# Recognizing a sulfur carrier protein with an antibody Fv

How can an antibody grip a site where one stretch offers little more than backbone? The molybdopterin synthase sulfur carrier subunit from a Hadesarchaea archaeon ends in prolines, alanines and glycines. Beside this tail lie nonpolar patches and a loop that mixes leucines with glutamates.

Target sequence: MNLFRSLSQNTVMPRVRVKPGLLLTEKIGEVEIEGNTVGEILGEFERRFSRELEELELLEKGKLPPSFILLLNGRNVKLLEGERTRVKEGDLLMILPPAAGG

Starting Fv: VH: QVQLVQSGAEVAKPGTSVKLSCKASGYTFDKDYVQWVKQRPGQGLEWIGTILLSSGAAGYAQKFQGKATLTADKSSKTVYMHLSSLASEDSAVYYCARNDGDYDGQAIYWGQGTSVTVSS VL: DIVMTQSHLSMSTSLGDPVSITCKASQDVFEVLAWYQQKPGQSPRRLIYSASNRAIGVPDRFTGSGAGTDFTFTISSVQAEDLAVYYCQQVLELPFTFGGGTKLEIK

In silico complex, binder last:
Amino acid sequence: MNLFRSLSQNTVMPRVRVKPGLLLTEKIGEVEIEGNTVGEILGEFERRFSRELEELELLEKGKLPPSFILLLNGRNVKLLEGERTRVKEGDLLMILPPAAGG
Amino acid sequence: QVQLVQSGAEVAKPGTSVKLSCKASGYTFDKDYVQWVKQRPGQGLEWIGTILLSSGAAGYAQKFQGKATLTADKSSKTVYMHLSSLASEDSAVYYCARNDGDYDGQAIYWGQGTSVTVSS
Amino acid sequence: DIVMTQSHLSMSTSLGDPVSITCKASQDVFEVLAWYQQKPGQSPRRLIYSASNRAIGVPDRFTGSGAGTDFTFTISSVQAEDLAVYYCQQVLELPFTFGGGTKLEIK
């Protein structure tokens, strides 16, 4: 077997900083999550913190309500491609509760 | 249609307490937050706090820590605000407000307001 | 706390004229800002959410713009029923502070 090792860095999925909203911040805090799209990042967040989110009784079938606001680098993802929006290394995803008015 | 119906006007003496209510009808709202807002006569809007009906988790403006306490009764779809140690500056109209739960609509419904008058 | 400043306490305008109301945040609130209308004797009504999106049933003469710290609310052609106080509110972090309000008076 002829093994060739590239000198380039590993190609990994982007790491996104995920900052949960205010009442979530008291429970979860800011974390880094790997993924290629907003949807993948959100899904991993929901899975990883399912216990904390269930204690707040926020999840329905493992998902946050669609009324939650997702901001990618300060832009509402509804103005982009929604959960299909691609992310880049070092992006910031904020997950805000609907009590934020908006 | 979502309606928020708030309890009736209160007249109270300084140093006492009152408990205001805000009841939703026509919709289940156990996964939404209910916020509370104060407005003194001729003054602007002042945010008090919010409560998540599903868990009872609440957050407050620092000014209202120890003054206001938010609770929820999911079975009656009612949230409550307890105001303690009433003083003249607590005389105001108090509003509750919440989203209707629609994702893209983001409609917000306000109660009609409850007047609290603190008099000696 | 994030301080929301509306520099004009009141503004007077004529029917049919445009008017713009400004709101400044003491720190970056991205687009997480709402605009409310409160007519005399009524509960507040949200007109704009996420800085620029009209709420359901809000006429298209009402628009919002801005991001970060500087926000503008515009009525393109003022109508008699627009007599109200207008408030901005940041809804990014607790406490969800309001601006001081701007009273629109119609000649």

All structures and binding outcomes here were computed, not measured. Numbering runs sequentially along each chain, not by an antibody scheme. Antibody residues are marked heavy or light, and "the parent" means the best design at the time.

## Heavy Y103→G and light F96→M

Heavy Y103, in CDR-H3, grazed target S67 and K78, while light F96, in CDR-L3, rested against target L22 and A100. Swapping in glycine and methionine gave a stronger predicted binder, which became the parent.

The methionine kept only target L22, light L94 gained target L23, and heavy D104 lost its salt bridge to target K78. Shedding aromatic bulk may have let the loops settle, though neither mutation was tested alone.

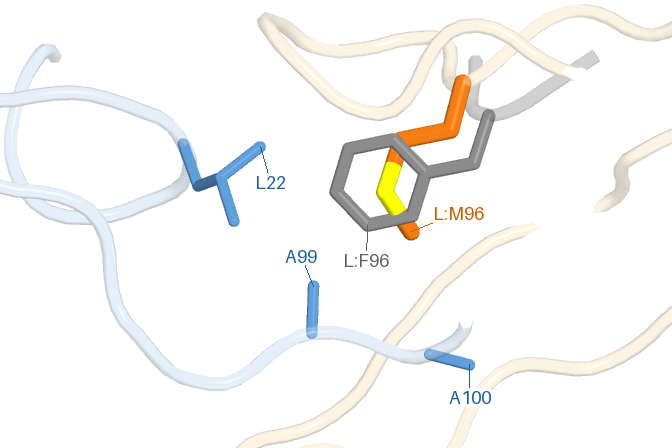
Light F96→M near target L22, A99 and A100, with the old side chain gray, the new one orange and target residues blue. Only one of the repeated predictions is pictured each time, with dashes for its possible hydrogen bonds; the text goes by what most predictions agree on, which may be fewer bonds.

## Heavy D30→T

Heavy D30, in CDR-H1, had no lasting contact with the target. According to the model, threonine likely had no effect on binding, and the parent stayed. The new side chain was equally unengaged, and light V32 lost contact with target L96 at no evident cost.

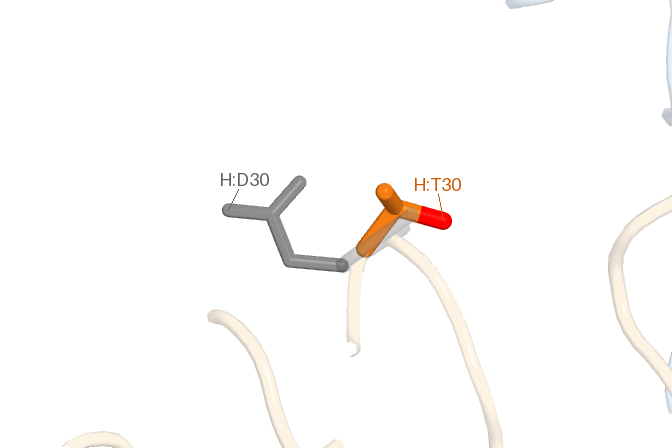
Heavy D30→T, with no target residue close enough to be drawn.

## Light F30→M and L92→N

Light F30, in CDR-L1, lay against target G74 and M94, and light L92 against target M94 and L96. Versus the parent, this mutant was predicted to bind worse and was dropped.

The methionine met target K19 and M94, but the asparagine merely brushed target L22. Losing leucine's cover over a nonpolar strand may have outweighed gains that included a hydrogen bond from light Y49 to target N76.

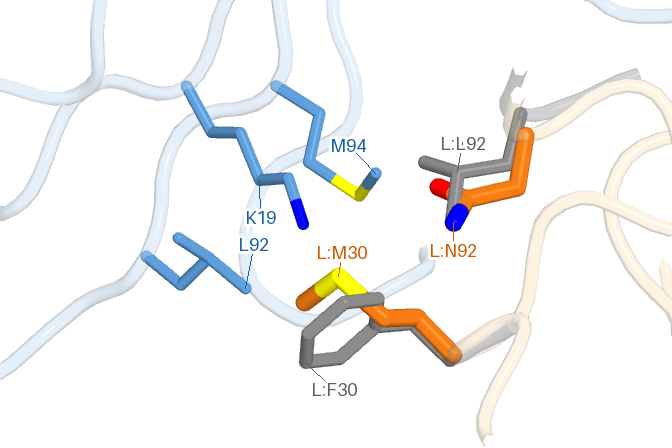
Light F30→M and L92→N near target K19, L92 and M94, with the old binder laid onto the new pose.

## Heavy Y33→F, A57→L and Q106→I

Heavy Y33 sat against target L23, P97 and A99. Heavy A57, in CDR-H2, just reached target L23 and L56, and heavy Q106 had no regular partner. The predicted effect on affinity was beneficial, and all three mutations were kept.

Phenylalanine preserved the ring's contacts and isoleucine remained unengaged, while leucine pressed against target L23, K27 and L56. Filling that space plausibly offset contacts lost elsewhere, including those to target L96, but the contributions were not separated.

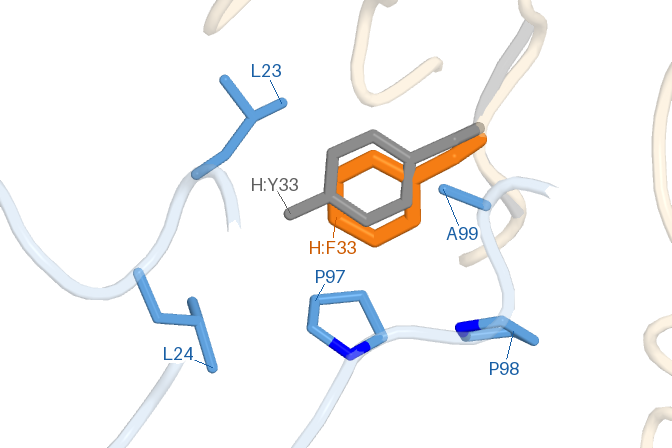
Heavy Y33→F among target L23, L24, P97, P98 and A99.

## Heavy N99→H and light E93→I

Heavy N99, in CDR-H3, hydrogen-bonded to the backbone of target P98, A100 and G101, and light E93 skimmed target L22. For modelled binding, the pair of mutations was inconsequential, and the parent stood.

Histidine exchanged those bonds for contact with target A99, while isoleucine stayed peripheral. The bonds may have been worth little more than the ones to water that they replaced.

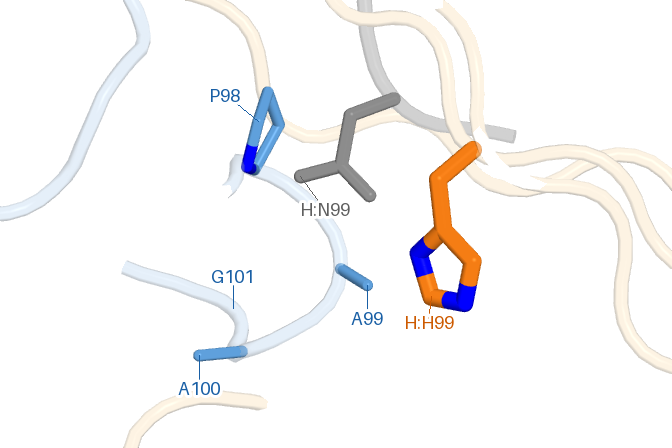
Heavy N99→H beside target P98, A99, A100 and G101.

## Heavy F33→R, G103→R and I108→V

Heavy F33 contacted target L23, P97 and A99, heavy G103 grazed target P66 and S67, and heavy I108 met target A100. In sum, the mutant was a large predicted setback and was discarded.

Heavy R33 kept the ring's partners and bonded to the backbone of target P97 and P98. Heavy R103 leaned on target P66, and the valine lost touch with the target. Burying a charge among nonpolar groups is one possible cause.

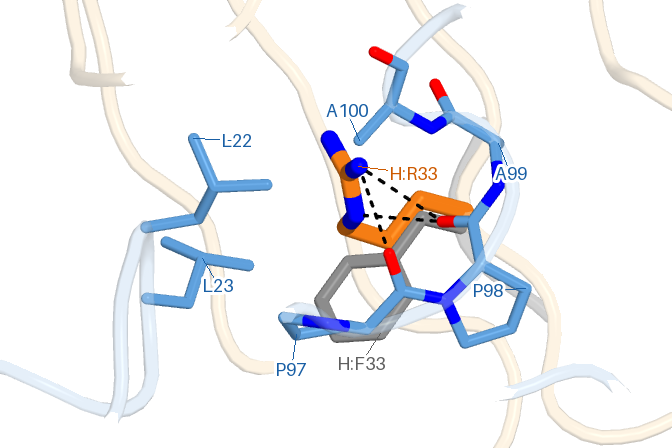
Heavy F33→R among target L22, L23 and P97 through A100.

## Heavy G105→E

Heavy G105 made only glancing contact with target S67. Swapping in glutamate left an equally good binder in the prediction, so the parent was retained. The glutamate found no stable partner and probably stayed in water, where charge costs little.

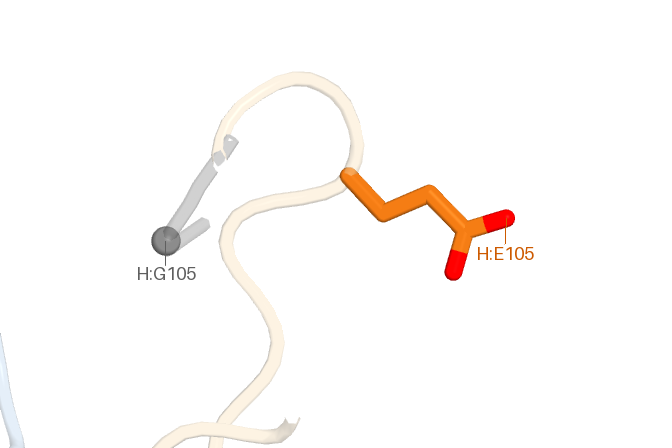
Heavy G105→E, with the old binder laid onto the new pose and no target residue near enough to draw.

## Heavy F33→Y and L52→Y, light L92→Y

Heavy F33 lay against target L23, P97 and A99, and heavy L52 against target L56 and L58. Light L92 loosely bordered target L22, L71, M94 and L96. The model indicated that the three tyrosines likely diminished binding greatly, and none was kept.

The mutant could not be placed reliably on the target, so its contacts offered no explanation. Tyrosine had been accommodated at heavy 33 before, which casts more suspicion on the enlarged leucine positions.

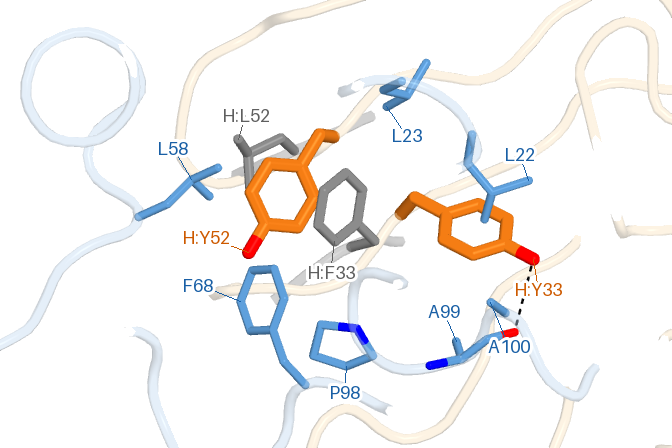
Heavy F33→Y and L52→Y with target L22, L23, L58, F68 and P98 through A100.

## Heavy K31→R

Heavy K31, in CDR-H1, ran alongside target E57, L58 and P65. Compared with the parent, the arginine mutant was predicted to bind better, and it took over.

Arginine kept those contacts and added a salt bridge to target E60, while the backbones of heavy G101 and G103 gained hydrogen bonds to target S67. With charge unchanged, the longer reach and broader guanidinium group probably suited the acidic loop.

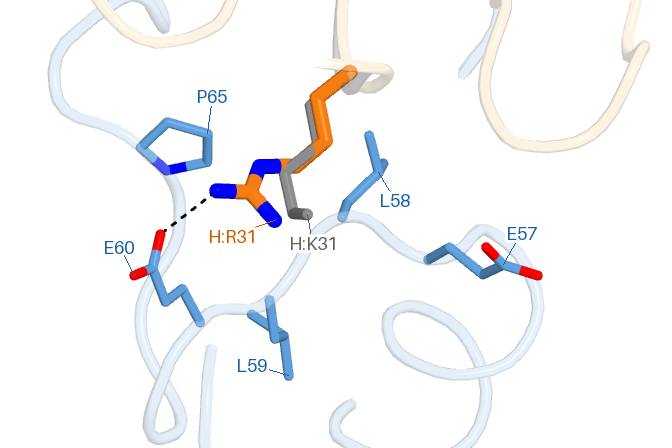
Heavy K31→R beside target E57, L58, L59, E60 and P65.

## Heavy R31→N and D102→I

Heavy R31 held the salt bridge to target E60, and heavy D102 brushed target P66 and S67. The expected effect on affinity was detrimental, and the parent remained.

Asparagine scarcely reached the acidic loop, and isoleucine only grazed target S67. The bridge vanished, as did the bond from heavy G101 to target S67. This fitted a preference for a long cation at heavy 31, although the second mutation may have contributed.

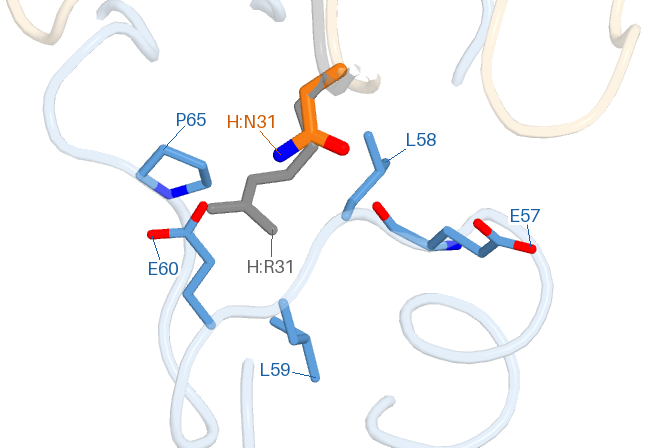
Heavy R31→N beside target E57, L58, L59, E60 and P65.

## Light V91→S

Light V91, in CDR-L3, rested on target A100. For predicted binding, serine made no appreciable difference and was not adopted here. It lay against target G101 and hydrogen-bonded to the backbone of target G102, while light Y36 bonded to that of target A100. Polar gains apparently balanced lost nonpolar contact.

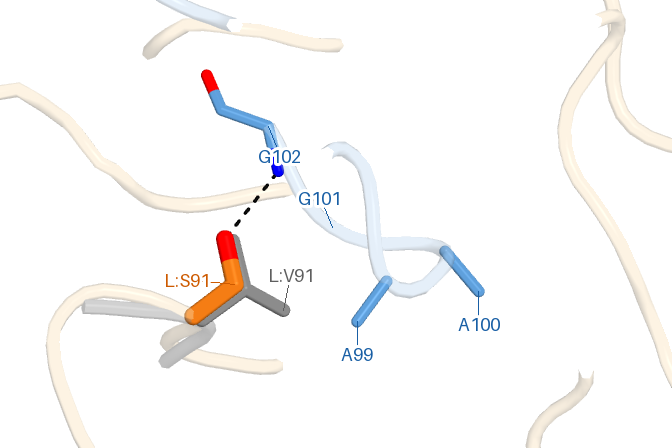
Light V91→S beside target A99, A100, G101 and G102.

## Heavy D30→T, light V32→I and V91→S

In this parent, heavy D30 sat near the like charge of target E57. Light V32 touched target L71, and light V91 touched target A100. Overall, the computed result was an improvement, and all three mutations were carried forward.

Threonine removed the charge, isoleucine reached target G102 as well as L71, and serine bonded to the backbone of target A100. The threonine and serine had each been neutral alone, suggesting that the isoleucine or the combination mattered.

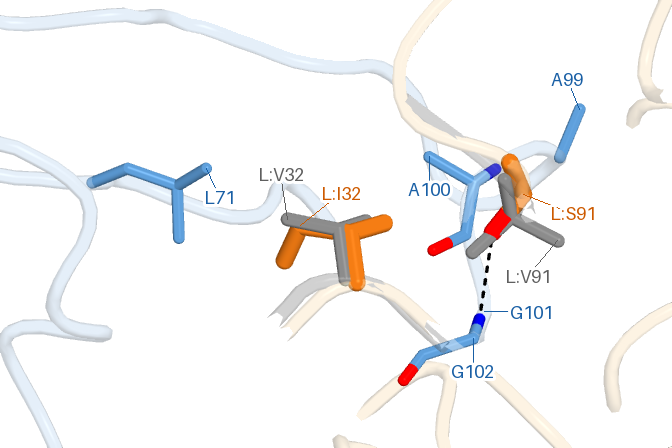
Light V91→S and V32→I with target L71 and A99 through G102.

## Heavy N99→I and light F30→A

Heavy N99 touched target P98 and bonded to its backbone, while light F30 met target G74. Introducing isoleucine and alanine produced a stronger modelled binder and a new parent.

Isoleucine covered target P98 and A99, and alanine still reached target G74. Light I32 gained target I69 and L96, and light S91 bonded to the backbone of target G101. A closer nonpolar fit may have repaid the lost asparagine bond, though the credit could not be divided.

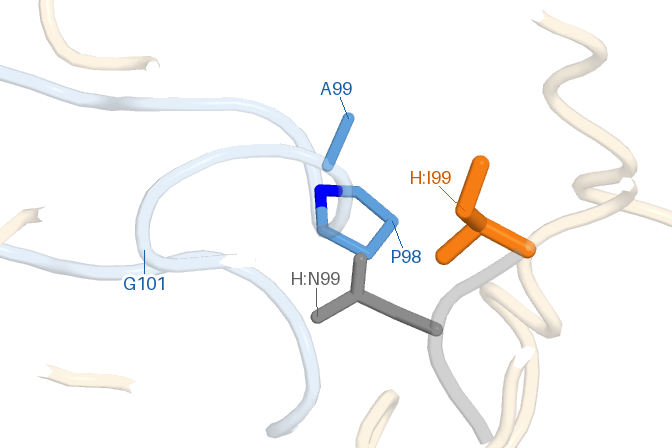
Heavy N99→I beside target P98, A99 and G101.

## Heavy L57→F and light S91→N

Heavy L57 contacted target L23, K27 and L56. Light S91 touched target A100 and bonded to the backbone of target G101 and G102. By the model's account, these mutations likely weakened binding, and both were dropped.

Phenylalanine added target E26. Asparagine kept the bond to target G102 but not G101, and heavy F33 lost target P98. Other tail contacts formed, so the contacts did not clearly explain the decline.

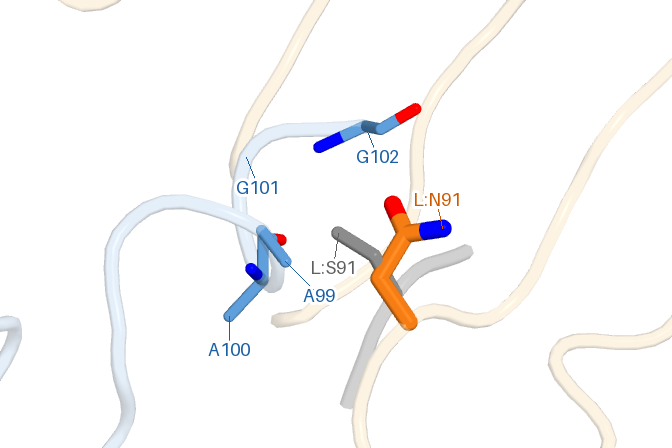
Light S91→N beside target A99, A100, G101 and G102.

## Heavy L57→E and G101→D, light L33→M

Heavy L57 lay against target L23, K27 and L56, the backbone of heavy G101 bonded to target S67, and light L33 skimmed target G101. Against the parent, the mutant was predicted to bind far worse and was set aside.

The glutamate formed a salt bridge with target K27, but lost the leucines and approached the like charge of target E26. The aspartate bonded to target S67 while heavy G103 let go of it, and methionine changed little. The new acids probably paid more in lost hydration and repulsion than they recovered.

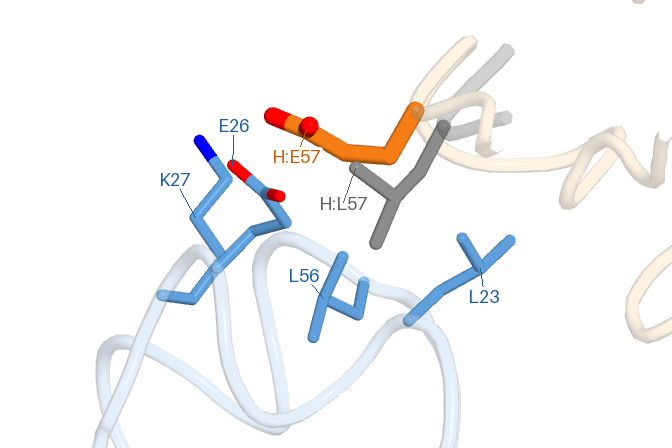
Heavy L57→E among target L23, E26, K27 and L56.

## Heavy S54→G and G105→I, light E31→I and L33→V

Heavy S54 and light E31 hydrogen-bonded to the backbone of target L56 and N76, respectively. Heavy G105 grazed target S67 and P98, and light L33 grazed target G101. The computed effect on affinity was favorable, and this mutant became the parent.

Both hydrogen bonds disappeared. Light I31 settled against target L71, while the other new residues made little or no contact. Heavy I106 gained target I69, and heavy Q35 bonded to the backbone of target G102. Better cover of the nonpolar strand may have helped, but no mutation was isolated.

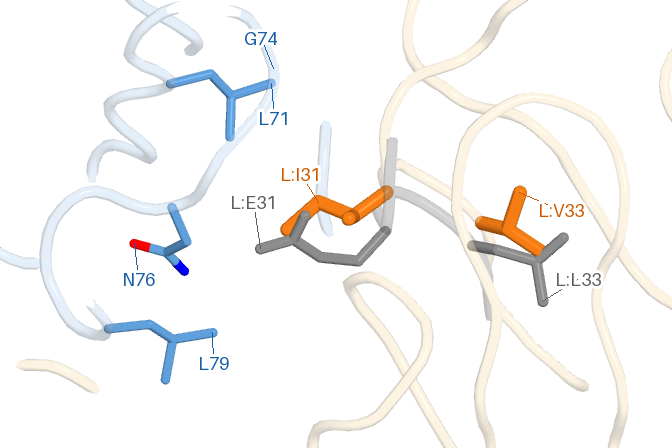
Light E31→I and L33→V with target L71, G74, N76 and L79.

## Heavy G54→N, G103→Y and D104→F, light I32→F

Heavy G54 lay loosely by target L56 and E57, and heavy D104 by target P66, S67 and K78. Heavy G103 shared a backbone hydrogen bond with target S67, and light I32 nestled among target I69, L71, L96 and A100. For predicted binding, the four mutations were very harmful, and none was retained.

Heavy N54 bonded to target E57, heavy F104 met target P66, and light F32 added target G101. However, heavy Y103 lacked the backbone bond, and heavy Q35, L52 and I99 lost contacts. The added rings may have pushed the loops out of place.

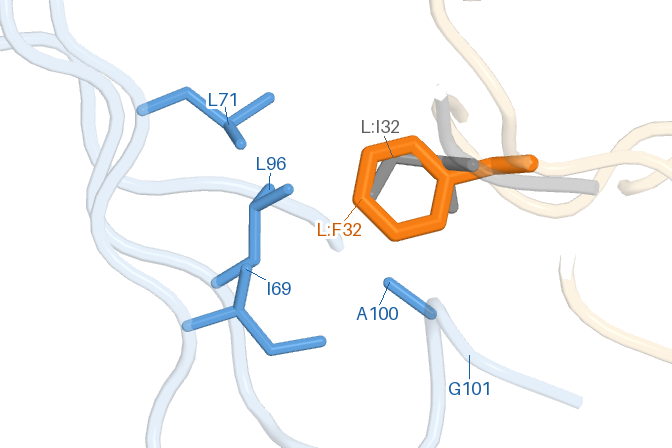
Light I32→F among target I69, L71, L96, A100 and G101.

## Heavy L57→V and I108→N, light I31→D

Heavy L57 touched target L23 and E26, heavy I108 brushed target G102, and light I31 covered target L71. The prediction amounted to a large setback, leaving the parent in place.

Valine kept leucine's partners and added target L56, and asparagine remained marginal. Aspartate left target L71, heavy I99 and I106 lost target P98, and heavy Q35 lost its bond to target G102. Replacing the isoleucines with polar residues may have loosened the hold on both strand and tail.

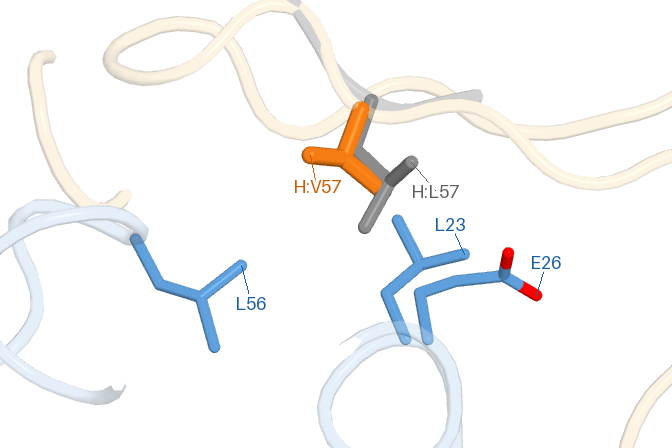
Heavy L57→V beside target L23, E26 and L56.

## The resulting design

The best design was the mutant that introduced heavy S54→G and G105→I with light E31→I and L33→V. It was predicted to bind far better than the start, through a confidently modelled interface. It also carried heavy D30→T, K31→R, Y33→F, A57→L, N99→I, Y103→G and Q106→I, and light F30→A, V32→I, V91→S and F96→M.

Final Fv: VH: QVQLVQSGAEVAKPGTSVKLSCKASGYTFTRDFVQWVKQRPGQGLEWIGTILLGSGLAGYAQKFQGKATLTADKSSKTVYMHLSSLASEDSAVYYCARIDGDGDIIAIYWGQGTSVTVSS VL: DIVMTQSHLSMSTSLGDPVSITCKASQDVAIIVAWYQQKPGQSPRRLIYSASNRAIGVPDRFTGSGAGTDFTFTISSVQAEDLAVYYCQQSLELPMTFGGGTKLEIK

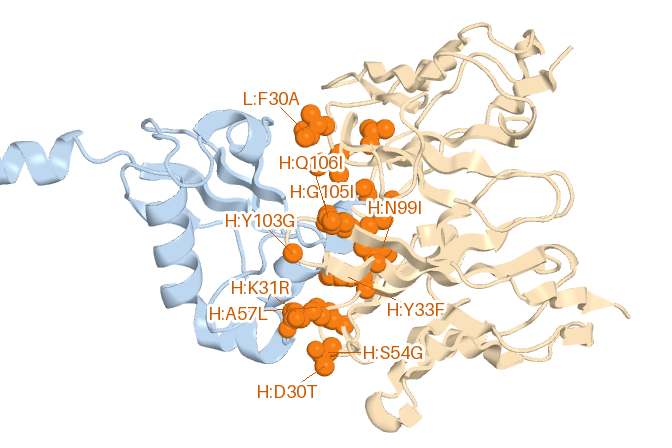
The final complex, with the target pale blue, the binder pale orange and side chains that differ from the start as orange spheres.

## What this target wants from a binder

The predictions favored moderately sized nonpolar side chains across most of the site. Heavy F33, I99 and I106 surrounded target P97 through A99, while light I31, I32 and L92 covered the strands bearing target I69, L71, M94 and L96. Heavy L52 and L57, with light L94 and M96, met target L22, L23, L56 and L58.

The favored polar contacts were localized. Arginine at heavy 31, beside the acidic loop, was the only gain traced to a single mutation, although its salt bridge was not evident in the final model. Heavy K74 paired with target E57, and glycine at heavy 103 bonded to the backbone of target S67. Heavy Q35 and light Y36, R46, Q89 and S91 supplied hydrogen bonds to the tail's backbone.

On the less certain evidence of combined mutations, the predictions disfavored charge at heavy 33 or 57, short polar residues at heavy 31 and light 31 or 92, and added aromatic bulk in closely fitted loops. They generally favored preserving nonpolar fit over gaining a hydrogen bond or salt bridge at its expense.